# Fitting a nanobody to a helical DUF2564 surface

The target was a DUF2564 domain-containing protein from Paenibacillus.

Target sequence: MSRKDSSMNEQTPLTQAQNSIDKLRHAVSQALSHPTDQSVEQAHTALERAQNAVDTAVLNETGANQQPVEFAQELLGEEMSRLNKLSAD

Starting nanobody, numbered sequentially along the chain: QVQLQESGGGLVQPGGSLRLSCAASGRPLSFFNMGWFRQAPGKGREFVASINAVTRRLDYTDSVKGRFTISRDNAKNTMYLQMNNLKPEDTATYYCARSTEPDTGIRPEEYDHWGQGTQVTVSS

Predicted starting complex, target first:
Amino acid sequence: MSRKDSSMNEQTPLTQAQNSIDKLRHAVSQALSHPTDQSVEQAHTALERAQNAVDTAVLNETGANQQPVEFAQELLGEEMSRLNKLSAD
Amino acid sequence: QVQLQESGGGLVQPGGSLRLSCAASGRPLSFFNMGWFRQAPGKGREFVASINAVTRRLDYTDSVKGRFTISRDNAKNTMYLQMNNLKPEDTATYYCARSTEPDTGIRPEEYDHWGQGTQVTVSS
């Protein structure tokens, strides 16, 4: 069954987590480059959304995608750390 | 800015219970690896419990497993340590701490911000 092309539009919990992390990475980069109240708040909102998506991917993990889910958690932690250092004080 | 303030310590008899609170101002606690440490007089700070920001994994030092429970309430921006079946060996100043590093473990030097501490005394 060749569903790969049509499934480019399908969202799995893992794919949703990966997309949310990409959005988070962009928002964090913008906040680091142009730290305003708005850019920092947008980065924190993206962080919350990415965390929720990763949590969902973890809850739906079945073994077959354990490594990609763990990698998503690692990436989330890296972006969280980058953002946290912007306003450490 | 982040400030951490512990509360809930006190004097309790062996077998008693206490609930410690760590109230945070500023950024939500959920964005940080958080931990509880304790320090008895003349000793270093000892790891008690932690919650990982990303994985939500809870970790406890062996001597408190089954007796202590770490938790948090994100709406109140507060972390808790429920301490049951307290023993004289649990007597210490208890500190909450946070870390911005993704791979935070049990070593005190891995934590970058600390509260001022709350005293727990378990009288024999």

Every structure and effect described here came from comparing computer predictions of the interface, not from measurement.

## The CDR loops along the target helices

The first step put tyrosine in place of the nanobody's Phe32, asparagine in place of Thr100 and tyrosine in place of Pro102. Predicted affinity was far higher, and the variant became the parent sequence. Where proline had rested on target Ser81, Tyr102 made a backbone hydrogen bond and lay against Gly77 and Glu78. Glycine leaves an opening on a helix surface, which may suit a flat ring. Binder residues 32 and 100 stayed against target Asn84, and binder Arg27 gained a salt bridge to target Glu41. No single mutation could be given the credit.

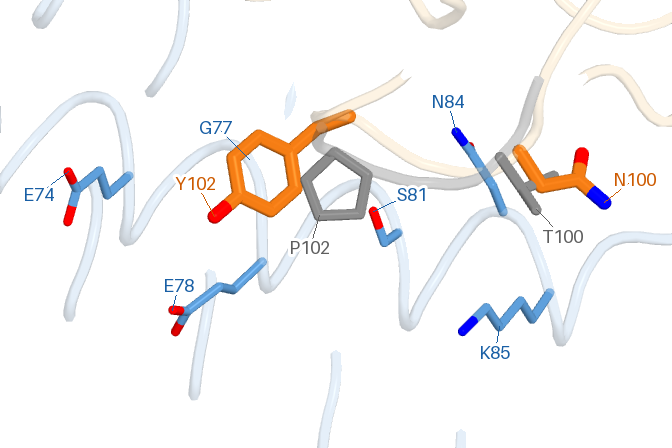
Asparagine in place of Thr100 and tyrosine in place of Pro102 near target Gly77, Glu78, Ser81 and Asn84, with old side chains gray, new ones orange and target residues blue. Here and below, any dashes link polar atoms that lie close in one sampled model; only those that persist from model to model count as bonds in the text.

Histidine in place of Arg56, with aspartate in place of Glu101, improved the modelled interface, and both were kept. His56 replaced a salt bridge to target Asp55 with a hydrogen bond and close packing, while Asp101 preserved the charge pair with target Lys85. Target Gln51, formerly against the arginine, now met binder Ser30 and Phe31, so the shorter histidine may have made room for CDR1.

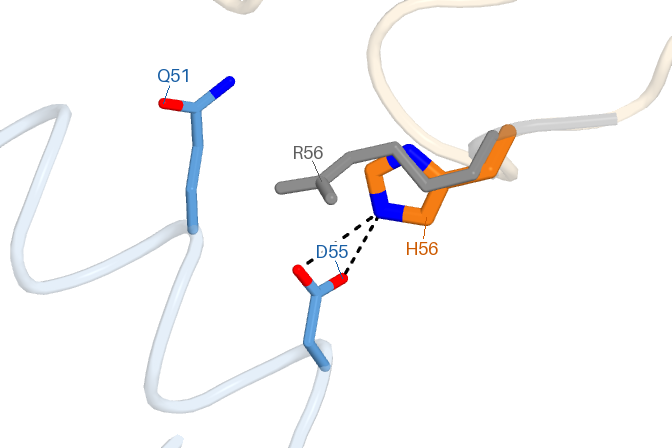
Histidine in place of Arg56, beside target Gln51 and Asp55.

## Around target Asn84

Valine in place of Tyr32 ranked worse. The small, branched side chain hardly reached target Asn84, and neighbouring contacts fell away, including those of binder Arg27 with target Glu41 and binder Phe31 with target His44. The ring may have helped hold CDR1 in position.

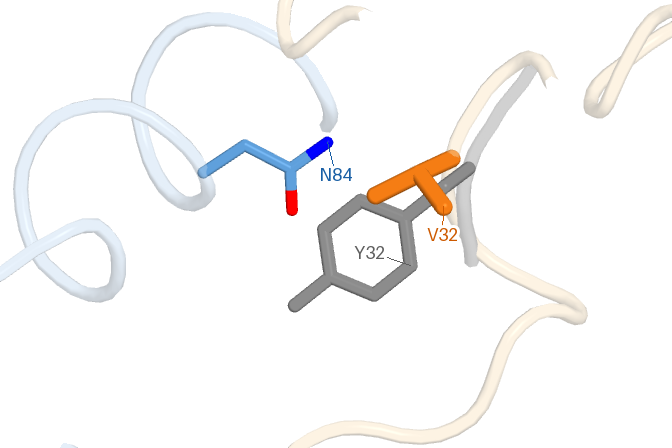
Valine in place of Tyr32, beside target Asn84.

With phenylalanine in place of Tyr32 and valine in place of Asn100, predicted affinity was lower. Both still lay against target Asn84, and valine added contacts with target Ser81 and Lys85, but binder Ser30 and Phe31 lost target Gln51. Each mutation removed a polar group beside a polar surface, and either could have been responsible.

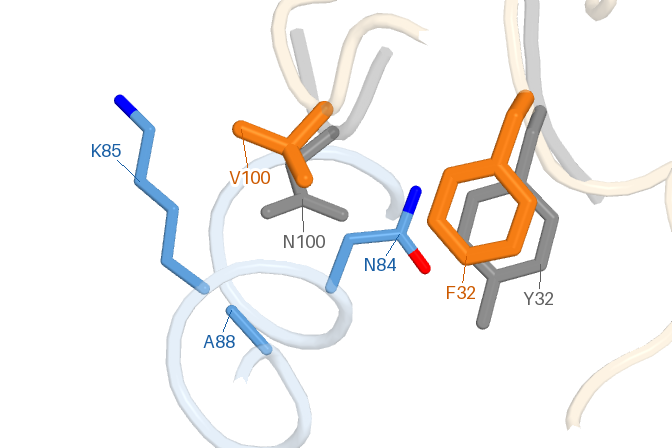
Valine in place of Asn100 and phenylalanine in place of Tyr32, near target Asn84, Lys85 and Ala88.

## Target Glu41 and the surface around Met80

Tyrosine in place of Arg27, with leucine in place of Tyr102, ranked far worse. The variant could not be placed reliably on the target, so its contacts were unknown. It lacked both the positive charge that had paired with target Glu41 and the ring that had covered target Gly77 and Glu78.

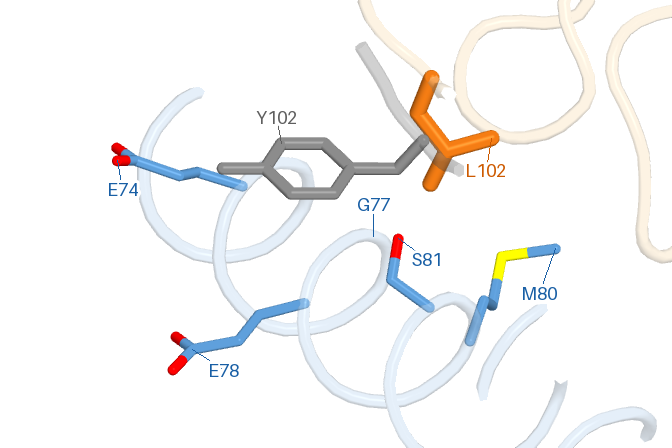
Leucine in place of Tyr102, with target Gly77, Glu78, Met80 and Ser81.

Proline in place of Ala53 was predicted to be helpful and joined the parent sequence. Both residues sat against target Met80, so the contacts did not explain the gain. Proline restricts the backbone and may have steadied CDR2 in a suitable shape.

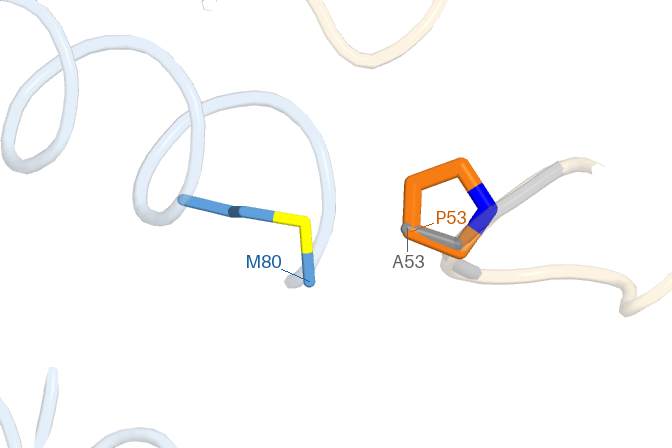
Proline in place of Ala53, beside target Met80.

## The helix from target Gln73 to Lys85

The next step put tryptophan in place of Asp101 and phenylalanine in place of Tyr102, and predicted affinity was far lower. No dependable binding arrangement emerged. A bulky ring had replaced the acid paired with target Lys85, and the residue over target Gly77 and Glu78 had lost its hydroxyl, but the two effects could not be separated.

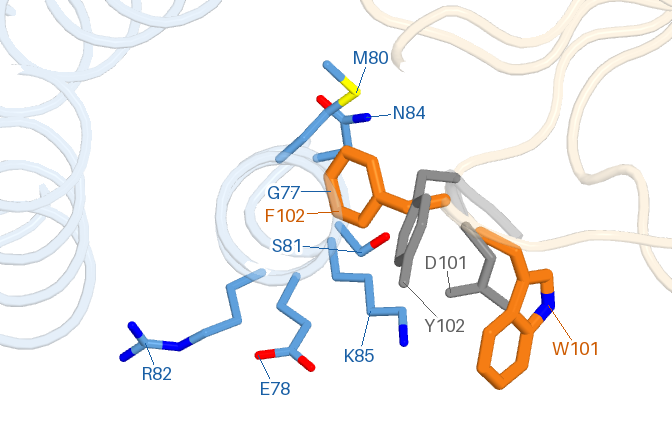
Tryptophan in place of Asp101 and phenylalanine in place of Tyr102, laid onto the earlier design's pose near target Gly77, Glu78, Ser81 and Lys85.

Isoleucine in place of Tyr32, glycine in place of Asn100 and asparagine in place of Tyr102 together ranked far worse. The nanobody's placement was again uncertain. Smaller side chains plausibly offered less surface to target Asn84, Gly77 and Glu78, and glycine may also have loosened CDR3.

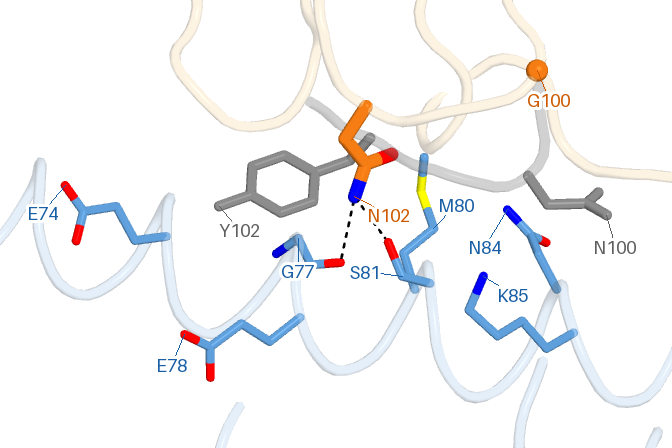
Glycine in place of Asn100 and asparagine in place of Tyr102, with target Gly77, Glu78, Ser81 and Asn84.

With glutamine in place of both Tyr32 and Asp101, the modelled interface deteriorated sharply. Gln32 only grazed target Asn84, and neutral Gln101 gave up the salt bridge to target Lys85. The bonds from CDR1 to target Glu41 and Gln51 disappeared, as they had with valine at position 32, suggesting that the missing ring contributed.

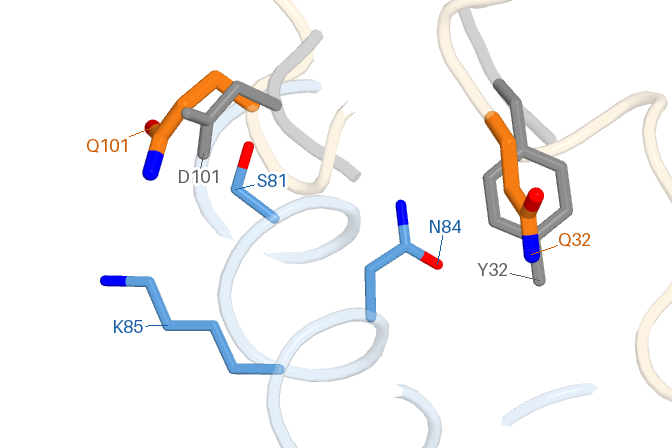
Glutamine in place of Tyr32 and Asp101, near target Ser81, Asn84 and Lys85.

Glutamate in place of Tyr102 was predicted to be very harmful. It kept the contact with target Gly77 and the backbone hydrogen bond to Ser81, but no longer leaned on Glu78. This lone mutation showed that the side chain mattered even with the backbone bond intact. An acid probably fitted poorly near target Glu74 and Glu78, and it offered less packing surface than a ring.

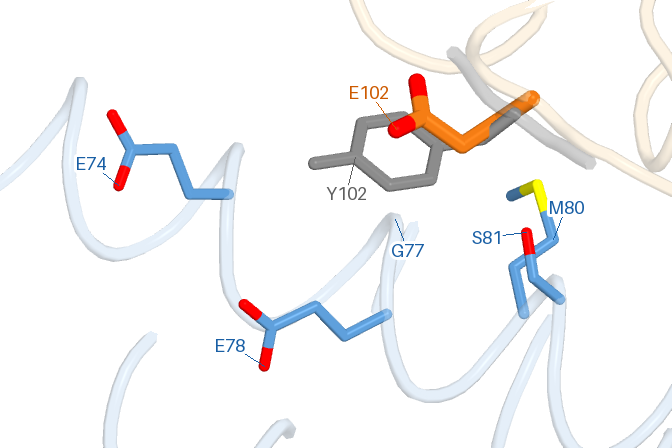
Glutamate in place of Tyr102, near target Glu74, Gly77, Glu78 and Ser81.

Valine in place of Phe31, alanine in place of Val54 and asparagine in place of Asp101 gave much lower predicted affinity. Phe31 had spanned target His44, Leu47, Glu48 and Gln51, of which valine retained only Leu47. Ala54 fell almost out of reach of target Gln73, Leu76 and Met80, while Asn101 held target Lys85 by a hydrogen bond instead of a salt bridge. Lost nonpolar packing was a likely cause, though no mutation was isolated.

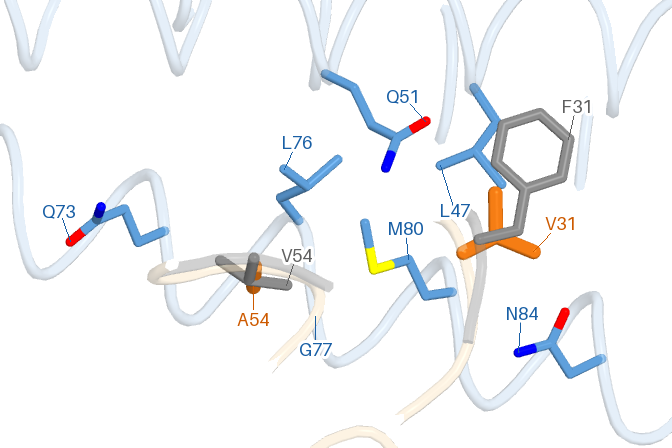
Valine in place of Phe31 and alanine in place of Val54, near target Leu47, Gln51, Gln73, Leu76 and Met80.

Serine in place of Asp101 was predicted to be harmless, ranking about level with the parent sequence, which kept aspartate. The salt bridge to target Lys85 vanished, and serine merely brushed target Ser81. That bridge apparently added little, as can happen when water competes for both charges. Its loss alone was therefore unlikely to explain the earlier declines.

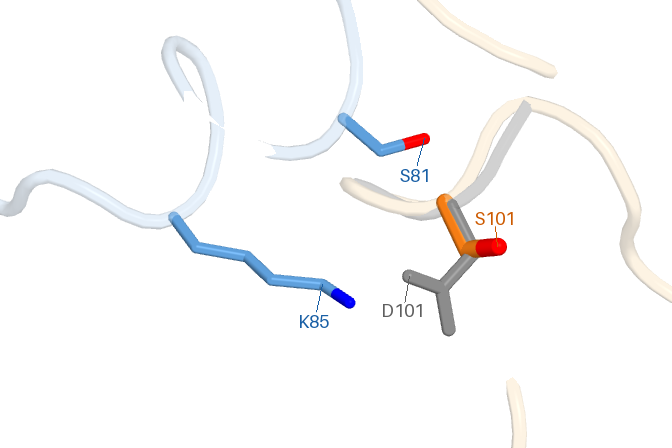
Serine in place of Asp101, beside target Ser81 and Lys85.

Leucine in place of Tyr32 ranked far worse. It scarcely met target Asn84, and binder Arg27 lost its hold on target Glu41 and His44. New contacts elsewhere, with target Ser87, Met80 and Gln51, did not compensate. As with valine, a nonpolar side chain seemed unable to support CDR1 without the ring's shape and reach.

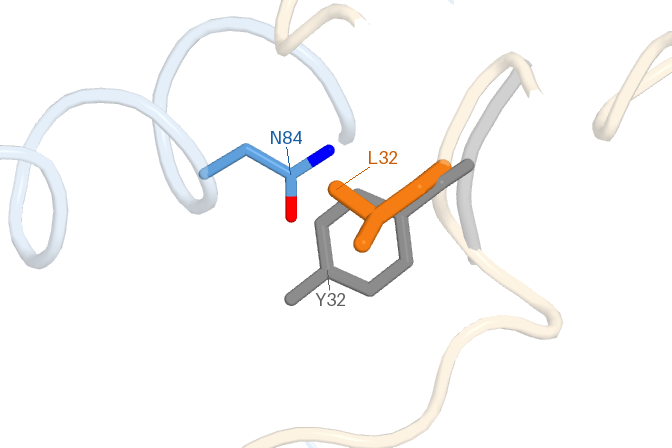
Leucine in place of Tyr32, beside target Asn84.

## CDR2 and CDR3 around target Gly77

Phenylalanine in place of Tyr32, arginine in place of His56 and proline in place of Tyr102 restored three starting residues, and the modelled interface deteriorated greatly. Phe32 still met target Asn84, and Arg56 regained its salt bridge to target Asp55. Pro102, however, kept target Gly77 while losing Glu78 and Ser81, and the binder's salt bridges to target Glu41 and Lys85 broke. The reduced coverage at position 102 may have accounted for part of the decline.

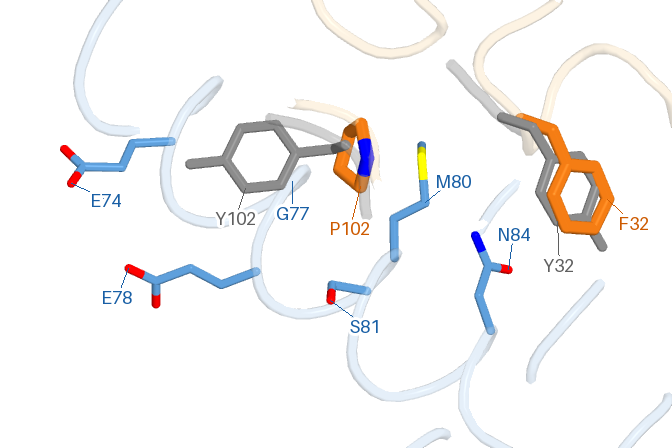
Proline in place of Tyr102 and phenylalanine in place of Tyr32, near target Gly77, Glu78, Ser81 and Asn84.

Leucine in place of both Tyr102 and His113 lowered predicted affinity. Leu102 touched target Gly77 and Met80 but gave up Glu78 and the backbone hydrogen bond to Ser81. Binder position 113 had no consistent target contact before or after, making position 102 the likelier cause, although an indirect effect on CDR3 remained possible.

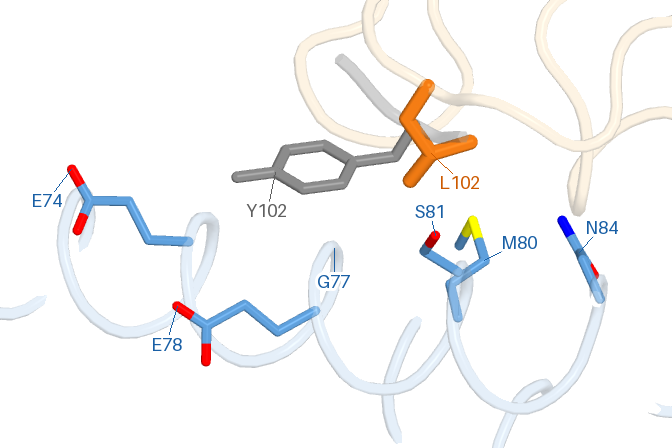
Leucine in place of Tyr102, near target Gly77, Glu78, Met80 and Ser81.

Isoleucine in place of Val54 ranked worse. It retained target Gln73, Leu76 and Met80 and added Gly77, so the contacts offered no clear reason. The extra carbon may have crowded a site that valine already filled.

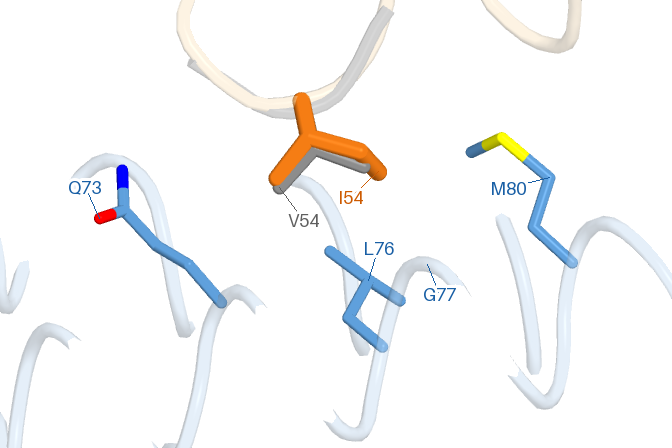
Isoleucine in place of Val54, near target Gln73, Leu76, Gly77 and Met80.

## The whole interface

The best design carried Tyr32, Pro53, His56, Asn100, Asp101 and Tyr102. It ranked far better than the starting nanobody, and its interface was predicted with confidence.

Final sequence: QVQLQESGGGLVQPGGSLRLSCAASGRPLSFYNMGWFRQAPGKGREFVASINPVTHRLDYTDSVKGRFTISRDNAKNTMYLQMNNLKPEDTATYYCARSNDYDTGIRPEEYDHWGQGTQVTVSS

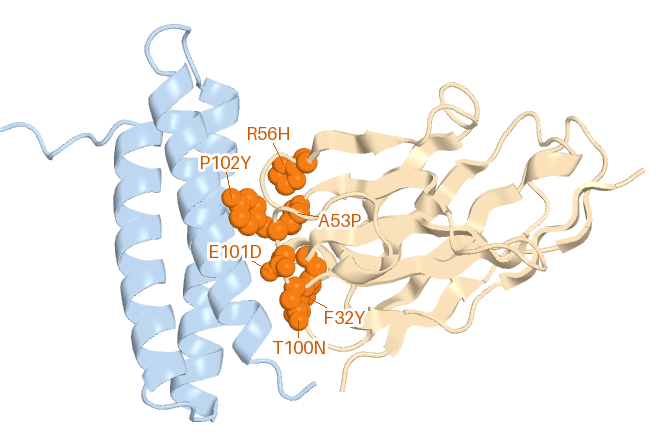
The final complex, with the target pale blue, the binder pale orange and side chains that differ from the start shown as orange spheres.

The predictions favored aromatic residues against this target's helices. The clearest cases were binder Tyr32 against target Asn84 and binder Tyr102 over target Gly77 and Glu78. Binder Phe31 across the Leu47 patch of the target and binder Arg27 beside target Glu41 also appeared valuable, though both were changed only alongside other positions.

In CDR2, the predictions favored proline at 53 against target Met80 and a valine-sized residue at 54 against target Leu76 and its neighbours. Polar His56 and Asn100, facing target Asp55 and Asn84 respectively, belonged to favorable combinations, while position 101 accepted serine about as well as aspartate. The changes to avoid, by these predictions, were removing the ring at 32 or 102, bringing an acid to position 102 beside the target's glutamates, and enlarging Val54 to isoleucine.